# Reshaping a nanobody interface on a YARHG domain-containing protein

The surface this nanobody covers is built largely from loops, with aromatic and aliphatic side chains alongside more polar strands and part of a helix. It belongs to a YARHG domain-containing protein from Candidatus Accumulibacter. All structures and binding outcomes here are computed, and none has been tested experimentally.

Target sequence: MPRPSFFFLASSALIPCVAAPAAPPAGSFGFDWLRPSSARCSVISETALKDFRSCEYHADGTFGLRDPAFACRRNEKSEYLVYESKAACVRNLETMKANAP

Starting nanobody: QVQLQESGGGLVQAGGSLRLSCAASGRIDDLYLIGWFRQAPGKEREFVAAIVLVNGATKYVDSVKGRFTISRDNSKNTVYLEMNSLKPEDTAVYYCGARKFTFSIPVTDKNFYYWGQGTQVTVSS

The predicted pose of the binder on its target:
Amino acid sequence: MPRPSFFFLASSALIPCVAAPAAPPAGSFGFDWLRPSSARCSVISETALKDFRSCEYHADGTFGLRDPAFACRRNEKSEYLVYESKAACVRNLETMKANAP
Amino acid sequence: QVQLQESGGGLVQAGGSLRLSCAASGRIDDLYLIGWFRQAPGKEREFVAAIVLVNGATKYVDSVKGRFTISRDNSKNTVYLEMNSLKPEDTAVYYCGARKFTFSIPVTDKNFYYWGQGTQVTVSS
Repeated sequence: MPRPSFFFLASSALIPCVAAPAAPPAGSFGFDWLRPSSARCSVISETALKDFRSCEYHADGTFGLRDPAFACRRNEKSEYLVYESKAACVRNLETMKANAP
Repeated sequence: QVQLQESGGGLVQAGGSLRLSCAASGRIDDLYLIGWFRQAPGKEREFVAAIVLVNGATKYVDSVKGRFTISRDNSKNTVYLEMNSLKPEDTAVYYCGARKFTFSIPVTDKNFYYWGQGTQVTVSS
């Protein structure tokens, strides 16, 4: 009698993918782009990093904010765009404010 | 709970301009994303442009960058699509759609919950 074969064998997932950075390093610069009236560039502390629910890296920027950034969600009403330099943070904050109502 | 009404479509010669309007009403707040999509005959609906209401941030498909501008009226829940330098390949039914903004969800027609009835744009050569 032929044996039933279940090919739940080795997954091909053992090949490592190129990993995007999981989160920005502490000492990066960011602002809360979902709260534009109070948004300002601030240094992202280690404590702040722990409060982010998730971070996603955008090498080409997002929504017309062209510098590379992490988008880090805190909750349904709060999300930070985090940049590697203060200059990039300020540049993108000013662009957002120029577009805001 | 959100109602959308498009207007401003019509027939225009190539090189011309149109401004579409999307009036939103109902339970909508500044944490909504409003987008324009279009569907040409025999094609799938494709993304055109979107705006995040709370901060005015915008996104465009590459084929319309520099020609189309999405904006909102700050005093009203109305979003505009200004279309300049129109080409025959811009001919389509244009739909506005709305959803709560969630950064991690792609901007595709499958992820929008509310839709208007559509407005026809025809660009003659």

Numbering is sequential along each chain, with no antibody scheme applied. In the starting model, the binder's CDR2 lies against target Trp33, Leu34, Pro36, Phe63 and Met96, while CDR3 brings Phe101 and Phe103 to the same patch and the nearby strands. Each trial modifies the best design so far, called the baseline, and is compared with it.

## Trial 1: p.Ala57Val

In silico, p.Ala57Val should leave affinity about the same. This CDR2 alanine rests on target Trp33 and Phe63, and valine also reaches Leu65 and Met96. However, binder Asn55 stops packing against Trp33, and binder Lys65 approaches the like-charged target Arg66, possibly cancelling the benefit. The baseline stays.

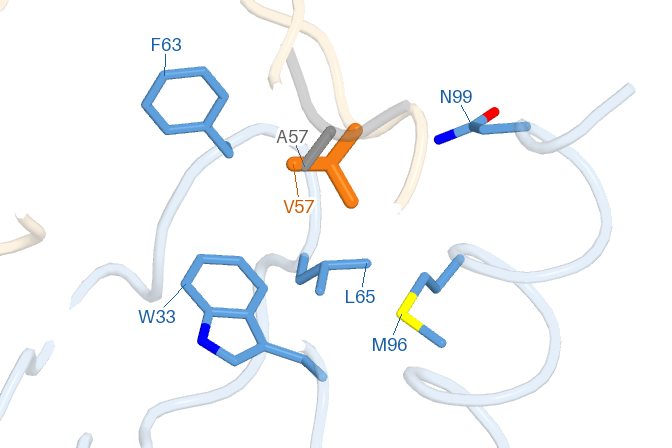
Binder p.Ala57Val, with the old side chain gray, the new one orange, and target Trp33, Phe63, Leu65 and Met96 blue. Here and below, any dashes link polar atoms that lie close in one sampled model; the text goes by what most predictions agree on, which may be fewer bonds.

## Trial 2: p.Val52Leu

For binding, p.Val52Leu is predicted to be on par with the baseline. The longer CDR2 side chain trades contact with target Phe63 for Trp33, plausibly an even exchange of aromatic partners. Valine stays.

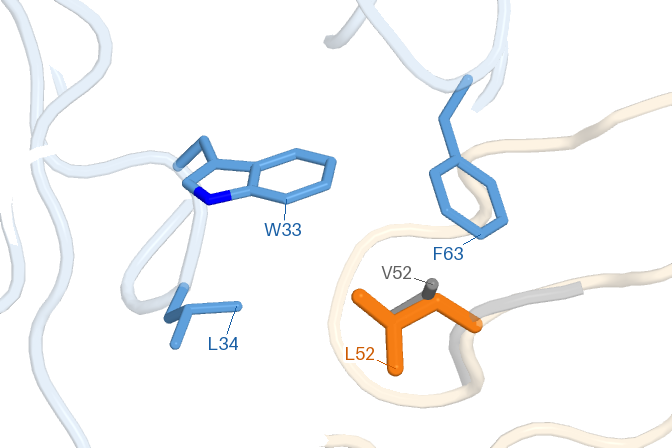
Binder p.Val52Leu beside target Trp33, Leu34 and Phe63.

## Trial 3: p.Gly56Asp/p.Val107Gly

The computed outcome for p.Gly56Asp/p.Val107Gly is a large loss. Gly56 in CDR2 grazes target Asn99, Ala100 and Pro101, and Val107 in CDR3 grazes Phe63. The variant has no reliable pose. A carboxylate near the target's C-terminus or the loss of a hydrophobic side chain could be responsible, and neither replacement is kept.

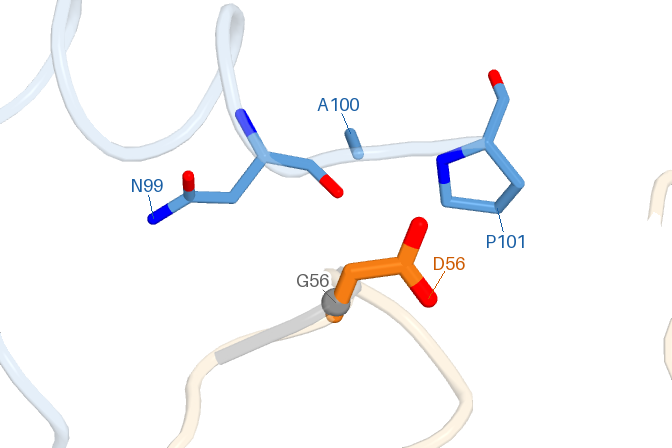
Binder p.Gly56Asp overlaid on the baseline pose, with target Asn99, Ala100 and Pro101.

## Trial 4: p.Leu33Phe

In the model, p.Leu33Phe should lower affinity. The binder's Leu33, in CDR1, sits against target Phe63. A rigid ring may fit there less well, though the variant's placement is too uncertain to show this. Leucine stays.

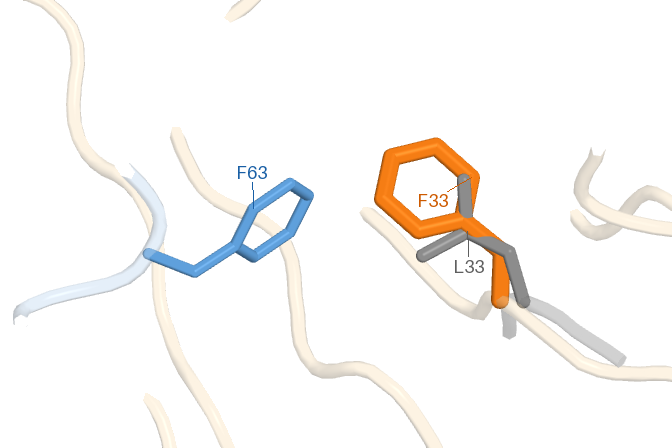
Binder p.Leu33Phe with target Phe63.

## Trial 5: p.Leu33Tyr/p.Phe101Leu

The pair p.Leu33Tyr/p.Phe101Leu is expected to make the binder inferior to the baseline. Both original residues touch target Phe63, and binder Phe101 also meets target Trp33 and Leu34. Shifting aromatic bulk from CDR3 to CDR1 may disturb this cluster, but no dependable pose emerges. Both replacements are dropped.

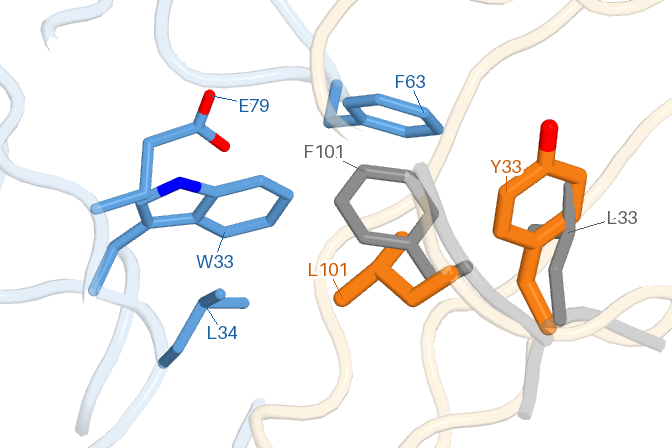
Binder p.Leu33Tyr/p.Phe101Leu near target Trp33, Leu34, Phe63 and Glu79.

## Trial 6: p.Val107Lys

Against the baseline, p.Val107Lys is a predicted loss. Valine only brushes target Phe63, and the lysine variant cannot be placed confidently, so contacts explain little. A charge may be unwelcome beside this hydrophobic patch. Valine stays.

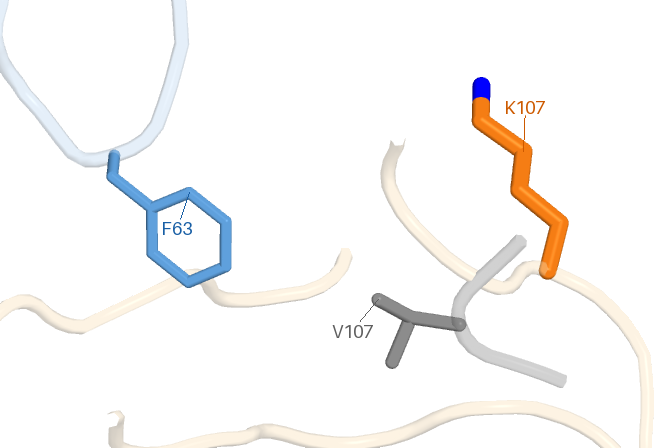
Binder p.Val107Lys with target Phe63.

## Trial 7: p.Phe103Leu

In silico, p.Phe103Leu should raise affinity greatly. At this CDR3 position, phenylalanine contacts target Trp33, His58, Thr62 and Ala71. Leucine gives up Ala71, keeps the others and picks up Phe63. The smaller, branched side chain probably settles more easily beside the target's aromatic rings while still covering nonpolar surface. This becomes the baseline.

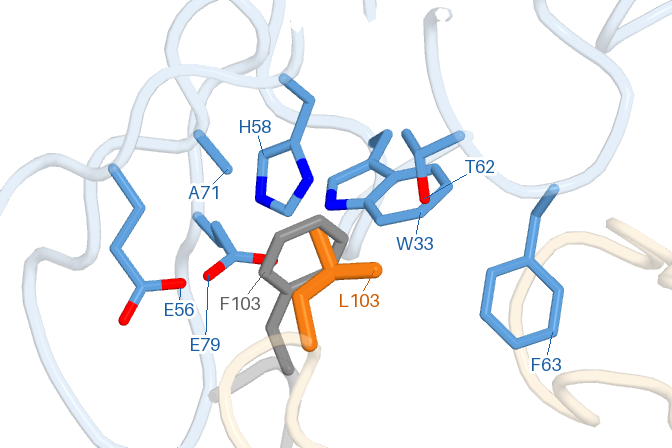
Binder p.Phe103Leu among target Trp33, His58, Thr62, Phe63 and Ala71.

## Trial 8: p.Ala57His/p.Ser104His

With p.Ala57His/p.Ser104His, modelled binding is far inferior to the baseline. Binder Ala57 lies against target Trp33 and Phe63, while Ser104 in CDR3 skims target Glu56. Either imidazole could crowd the interface, but there is no trustworthy pose to consult. Neither is carried forward.

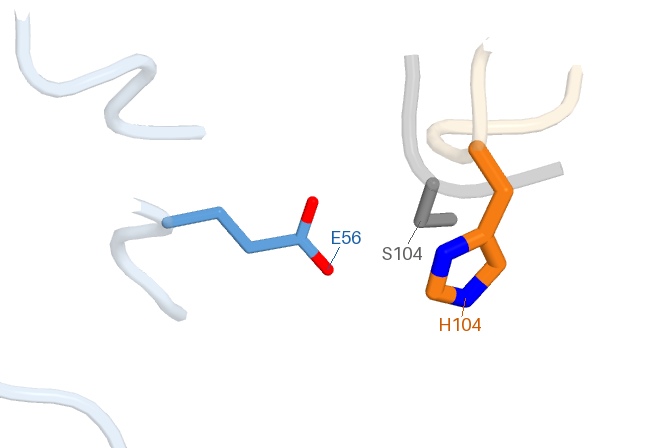
Binder p.Ser104His overlaid on the baseline pose, with target Glu56.

## Trial 9: p.Asn55Tyr/p.Phe101Gly

The predicted result of p.Asn55Tyr/p.Phe101Gly is a large loss. Asn55 in CDR2 hydrogen-bonds to the backbone of target Trp33, and binder Phe101 covers target Trp33, Leu34 and Phe63. The pair removes both the amide and that ring, either of which could matter. The new arrangement is unresolved, and the baseline stands.

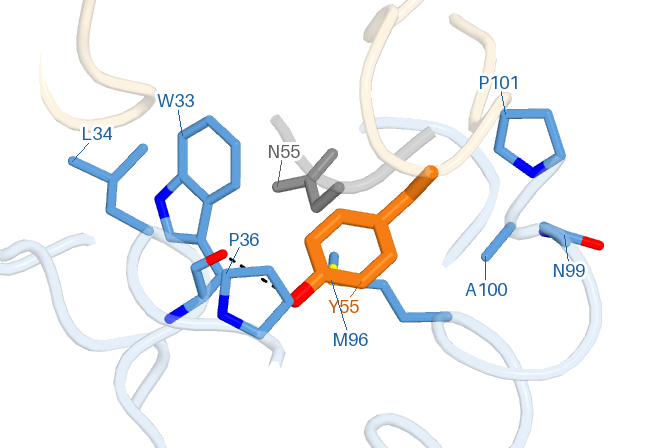
Binder p.Asn55Tyr near target Trp33, Leu34, Pro36 and Met96.

## Trial 10: p.Val54Met

By computation, p.Val54Met should lower affinity sharply. This CDR2 valine nestles against target Leu34 and Pro36. Methionine is also hydrophobic but longer and more flexible, which suggests that compact shape matters here, although its own contacts are uncertain. Valine stays.

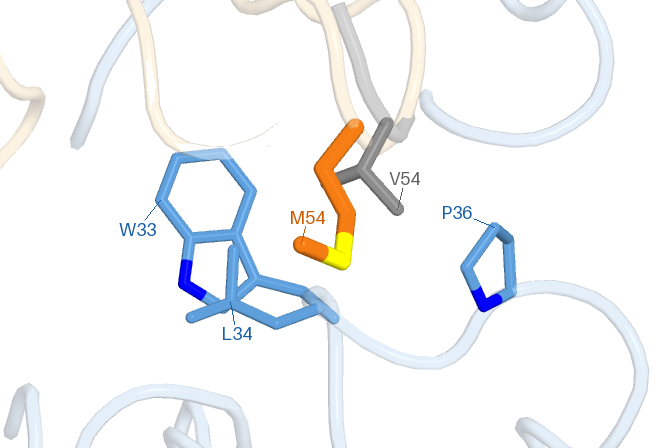
Binder p.Val54Met beside target Trp33, Leu34 and Pro36.

## Trial 11: p.Asn55Glu

The replacement p.Asn55Glu is expected to leave binding far below the baseline. Besides bonding to the target's Trp33 backbone, asparagine touches Pro36 and Met96. Glutamate is longer, charged and lacks a side-chain hydrogen-bond donor, all plausible drawbacks here. It yields no reliable pose and is dropped.

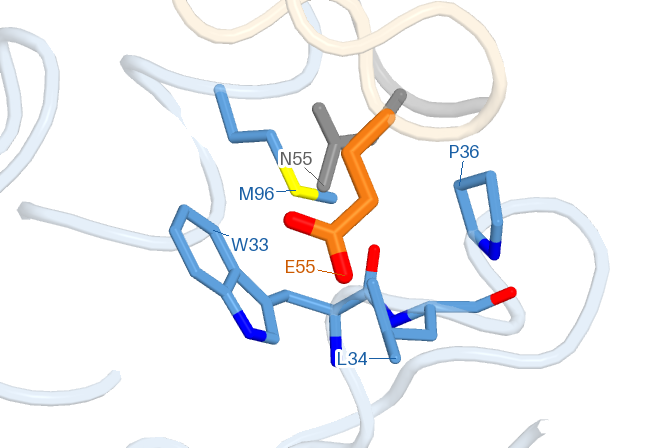
Binder p.Asn55Glu overlaid on the baseline pose, with target Trp33, Leu34, Pro36 and Met96.

## Trial 12: p.Ala57Val

On the baseline carrying Leu103, p.Ala57Val is a predicted gain. Valine keeps alanine's contacts with target Trp33 and Phe63 and adds Gly64, Leu65 and Met96. The wider packing apparently outweighs a lost backbone hydrogen bond between binder Thr58 and target Gly64.

The same replacement is neutral in trial 1, so its value seems to depend on the surrounding interface. Val57 joins Leu103 in the baseline.

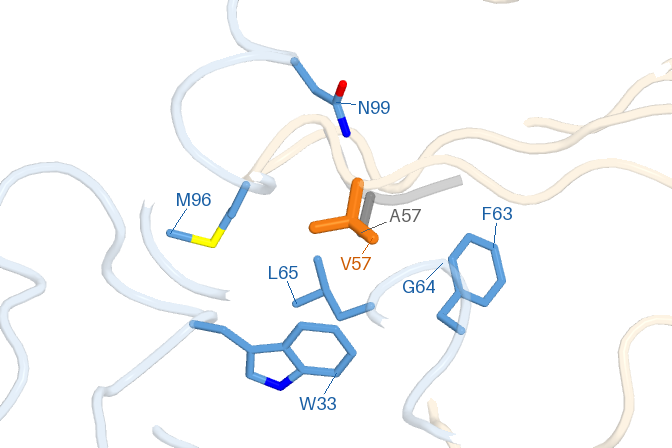
Binder p.Ala57Val among target Trp33, Phe63, Gly64, Leu65 and Met96.

## Trial 13: p.Asn55Met/p.Gly56Ile

In silico, p.Asn55Met/p.Gly56Ile should weaken binding greatly. Methionine touches target Trp33, Leu34 and Pro36 but lacks asparagine's hydrogen bond. Isoleucine finds no stable partner, whereas glycine grazes target Asn99. The pose shifts, and binder Val57 loses target Trp33, Gly64 and Leu65, suggesting that CDR2 is no longer held in place. Both replacements are discarded.

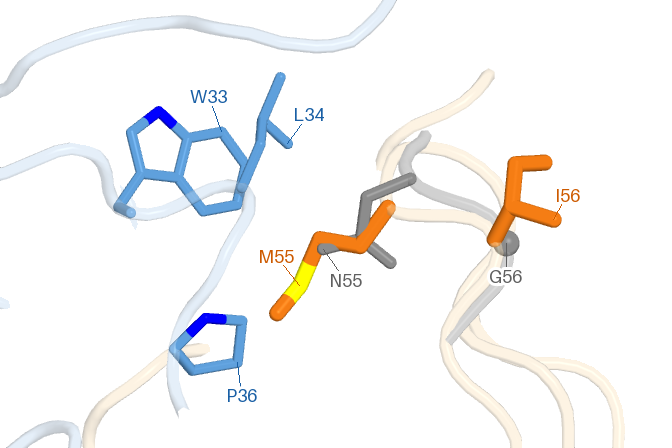
Binder p.Asn55Met/p.Gly56Ile with target Trp33, Leu34 and Pro36, the baseline overlaid on the variant's pose.

## Trial 14: p.Phe101Tyr

In predicted binding, p.Phe101Tyr is inferior to the baseline. Tyrosine retains target Trp33 and Leu34 but loses Phe63. Elsewhere, binder Asn55 gains packing against Trp33, and the binder's framework Arg72 loses target Pro101. The added hydroxyl may nudge the ring from its hydrophobic seat. Phenylalanine stays.

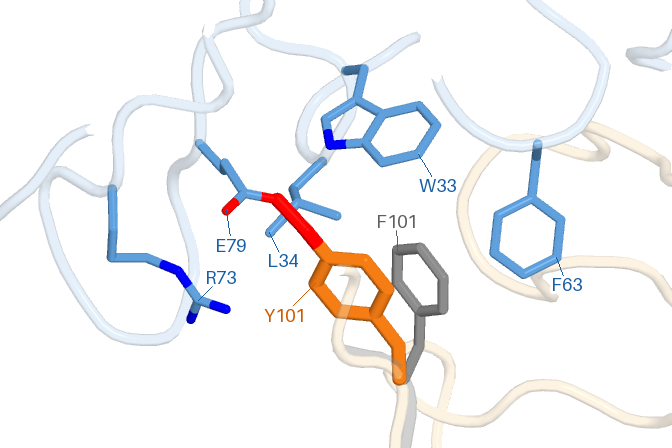
Binder p.Phe101Tyr near target Trp33, Leu34, Phe63, Arg73 and Glu79.

## Trial 15: p.Asn55Phe

The modelled outcome for p.Asn55Phe is a large loss. A phenyl ring cannot reproduce the amide's bond to the target's Trp33 backbone and may be too bulky beside Pro36 and Met96. Its actual placement is uncertain, and the baseline holds.

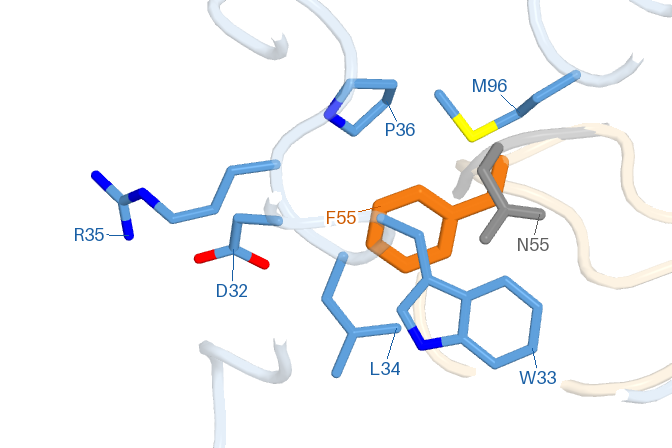
Binder p.Asn55Phe overlaid on the baseline pose, with target Trp33, Pro36 and Met96.

## Trial 16: p.Asn55Tyr

In the model, p.Asn55Tyr alone should lower affinity steeply. Tyrosine can donate a hydrogen bond, but its hydroxyl probably extends too far to replace asparagine at the target's Trp33 backbone. No convincing pose appears, even though binder Phe101, removed in trial 9, is intact. Asparagine stays.

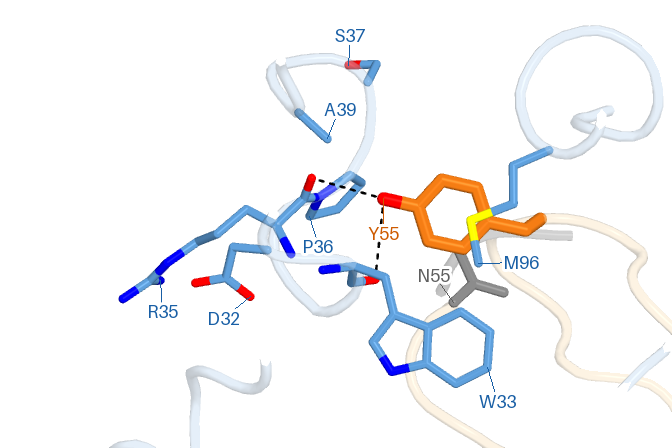
Binder p.Asn55Tyr near target Asp32, Trp33, Arg35, Pro36 and Met96.

## Trial 17: p.Thr102Gln/p.Leu103Gly

The CDR3 pair p.Thr102Gln/p.Leu103Gly is expected to bind on par with the baseline. Leucine's packing against target Trp33, His58, Thr62 and Phe63 gives way to hydrogen bonds from the glycine backbone to target His58 and Glu79. Glutamine reaches target Arg73, whereas threonine has no steady partner.

The backbone of binder Phe101 also bonds to Arg73, and binder Ser104 settles against target Glu56, while binder Val57 loses target Gly64 and Leu65. New polar contacts seem to balance lost packing, and the baseline is unchanged.

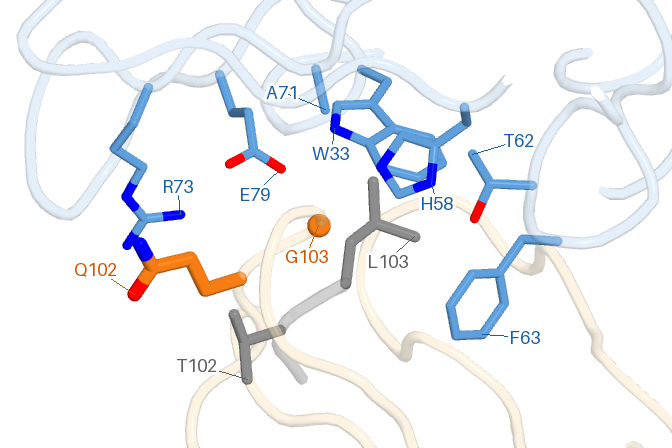
Binder p.Thr102Gln/p.Leu103Gly among target Trp33, His58, Thr62, Phe63, Arg73 and Glu79.

## Trial 18: p.Asn55Ile

Relative to the baseline, p.Asn55Ile is a large computed loss. Isoleucine contacts target Trp33, Leu34 and Met96 without asparagine's hydrogen bond. Binder Val54 loses target Leu34, and binder Val57 loses target Trp33 and Met96, again suggesting that the amide positions its neighbours. Isoleucine is not kept.

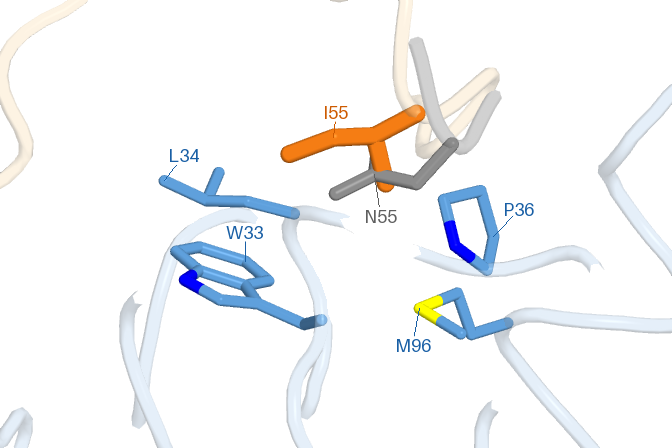
Binder p.Asn55Ile beside target Trp33, Leu34, Pro36 and Met96.

## Trial 19: p.Gly56His/p.Val57Gly

In silico, p.Gly56His/p.Val57Gly should raise affinity. Where binder Gly56 only brushes target Asn99, histidine hydrogen-bonds to that residue's backbone and lies against it and Ala100. Binder Gly57 gives up valine's broad packing for a light touch on target Phe63, while binder Thr58 gains backbone-to-backbone hydrogen bonds with target Phe63 and Gly64.

Binder Asn55, Arg72 and Val107 lose contact with target Pro36, Pro101 and Phe63, respectively. Glycine may let the backbones approach while histidine secures the target's C-terminal end, but neither replacement is tested alone. Both are kept.

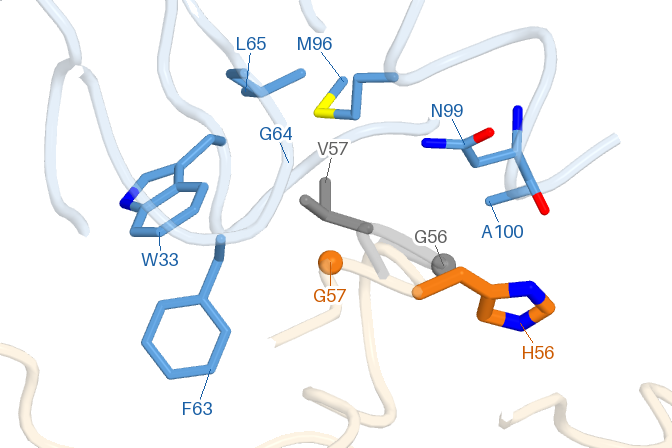
Binder p.Gly56His/p.Val57Gly among target Trp33, Phe63, Gly64, Asn99 and Ala100.

## The resulting design: p.Gly56His/p.Ala57Gly/p.Phe103Leu

The best design overall carries p.Gly56His/p.Ala57Gly/p.Phe103Leu relative to the start. It is predicted to bind far better than the starting nanobody, and its interface is modelled with confidence.

Final nanobody: QVQLQESGGGLVQAGGSLRLSCAASGRIDDLYLIGWFRQAPGKEREFVAAIVLVNHGTKYVDSVKGRFTISRDNSKNTVYLEMNSLKPEDTAVYYCGARKFTLSIPVTDKNFYYWGQGTQVTVSS

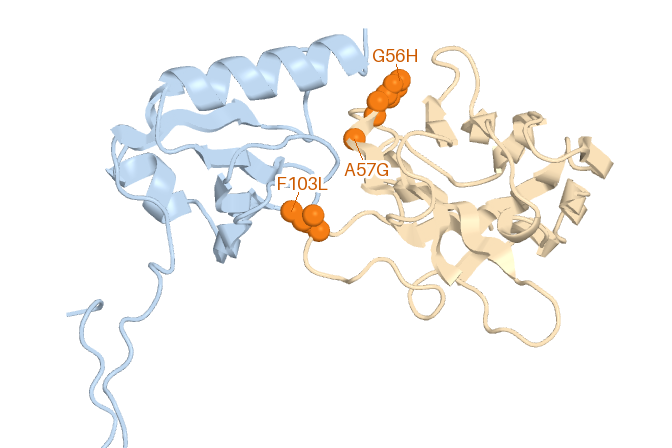
The final complex, with the target pale blue, the binder pale orange and side chains that differ from the start as orange spheres.

## What this target wants from a binder

The predictions favor closely fitted hydrophobic side chains around target Trp33, Leu34, Pro36 and Phe63. On the binder, that means leucine at 33, valine or leucine at 52, compact valine at 54 and phenylalanine at 101. At 103, leucine is strongly preferred to phenylalanine, although glycine paired with Gln102 does about as well as leucine, apparently through polar contacts.

They also favor hydrogen bonds from CDR2 to the target's backbone: binder Asn55 to Trp33, His56 to Asn99, and Thr58 to Phe63 and Gly64. The support for binder His56 and Gly57 applies to them as a pair.

Above all, the models argue against replacing binder Asn55, where glutamate, phenylalanine, tyrosine and isoleucine each bring a large predicted loss. They also disfavor methionine at binder position 54, phenylalanine at 33, tyrosine at 101 and lysine at 107.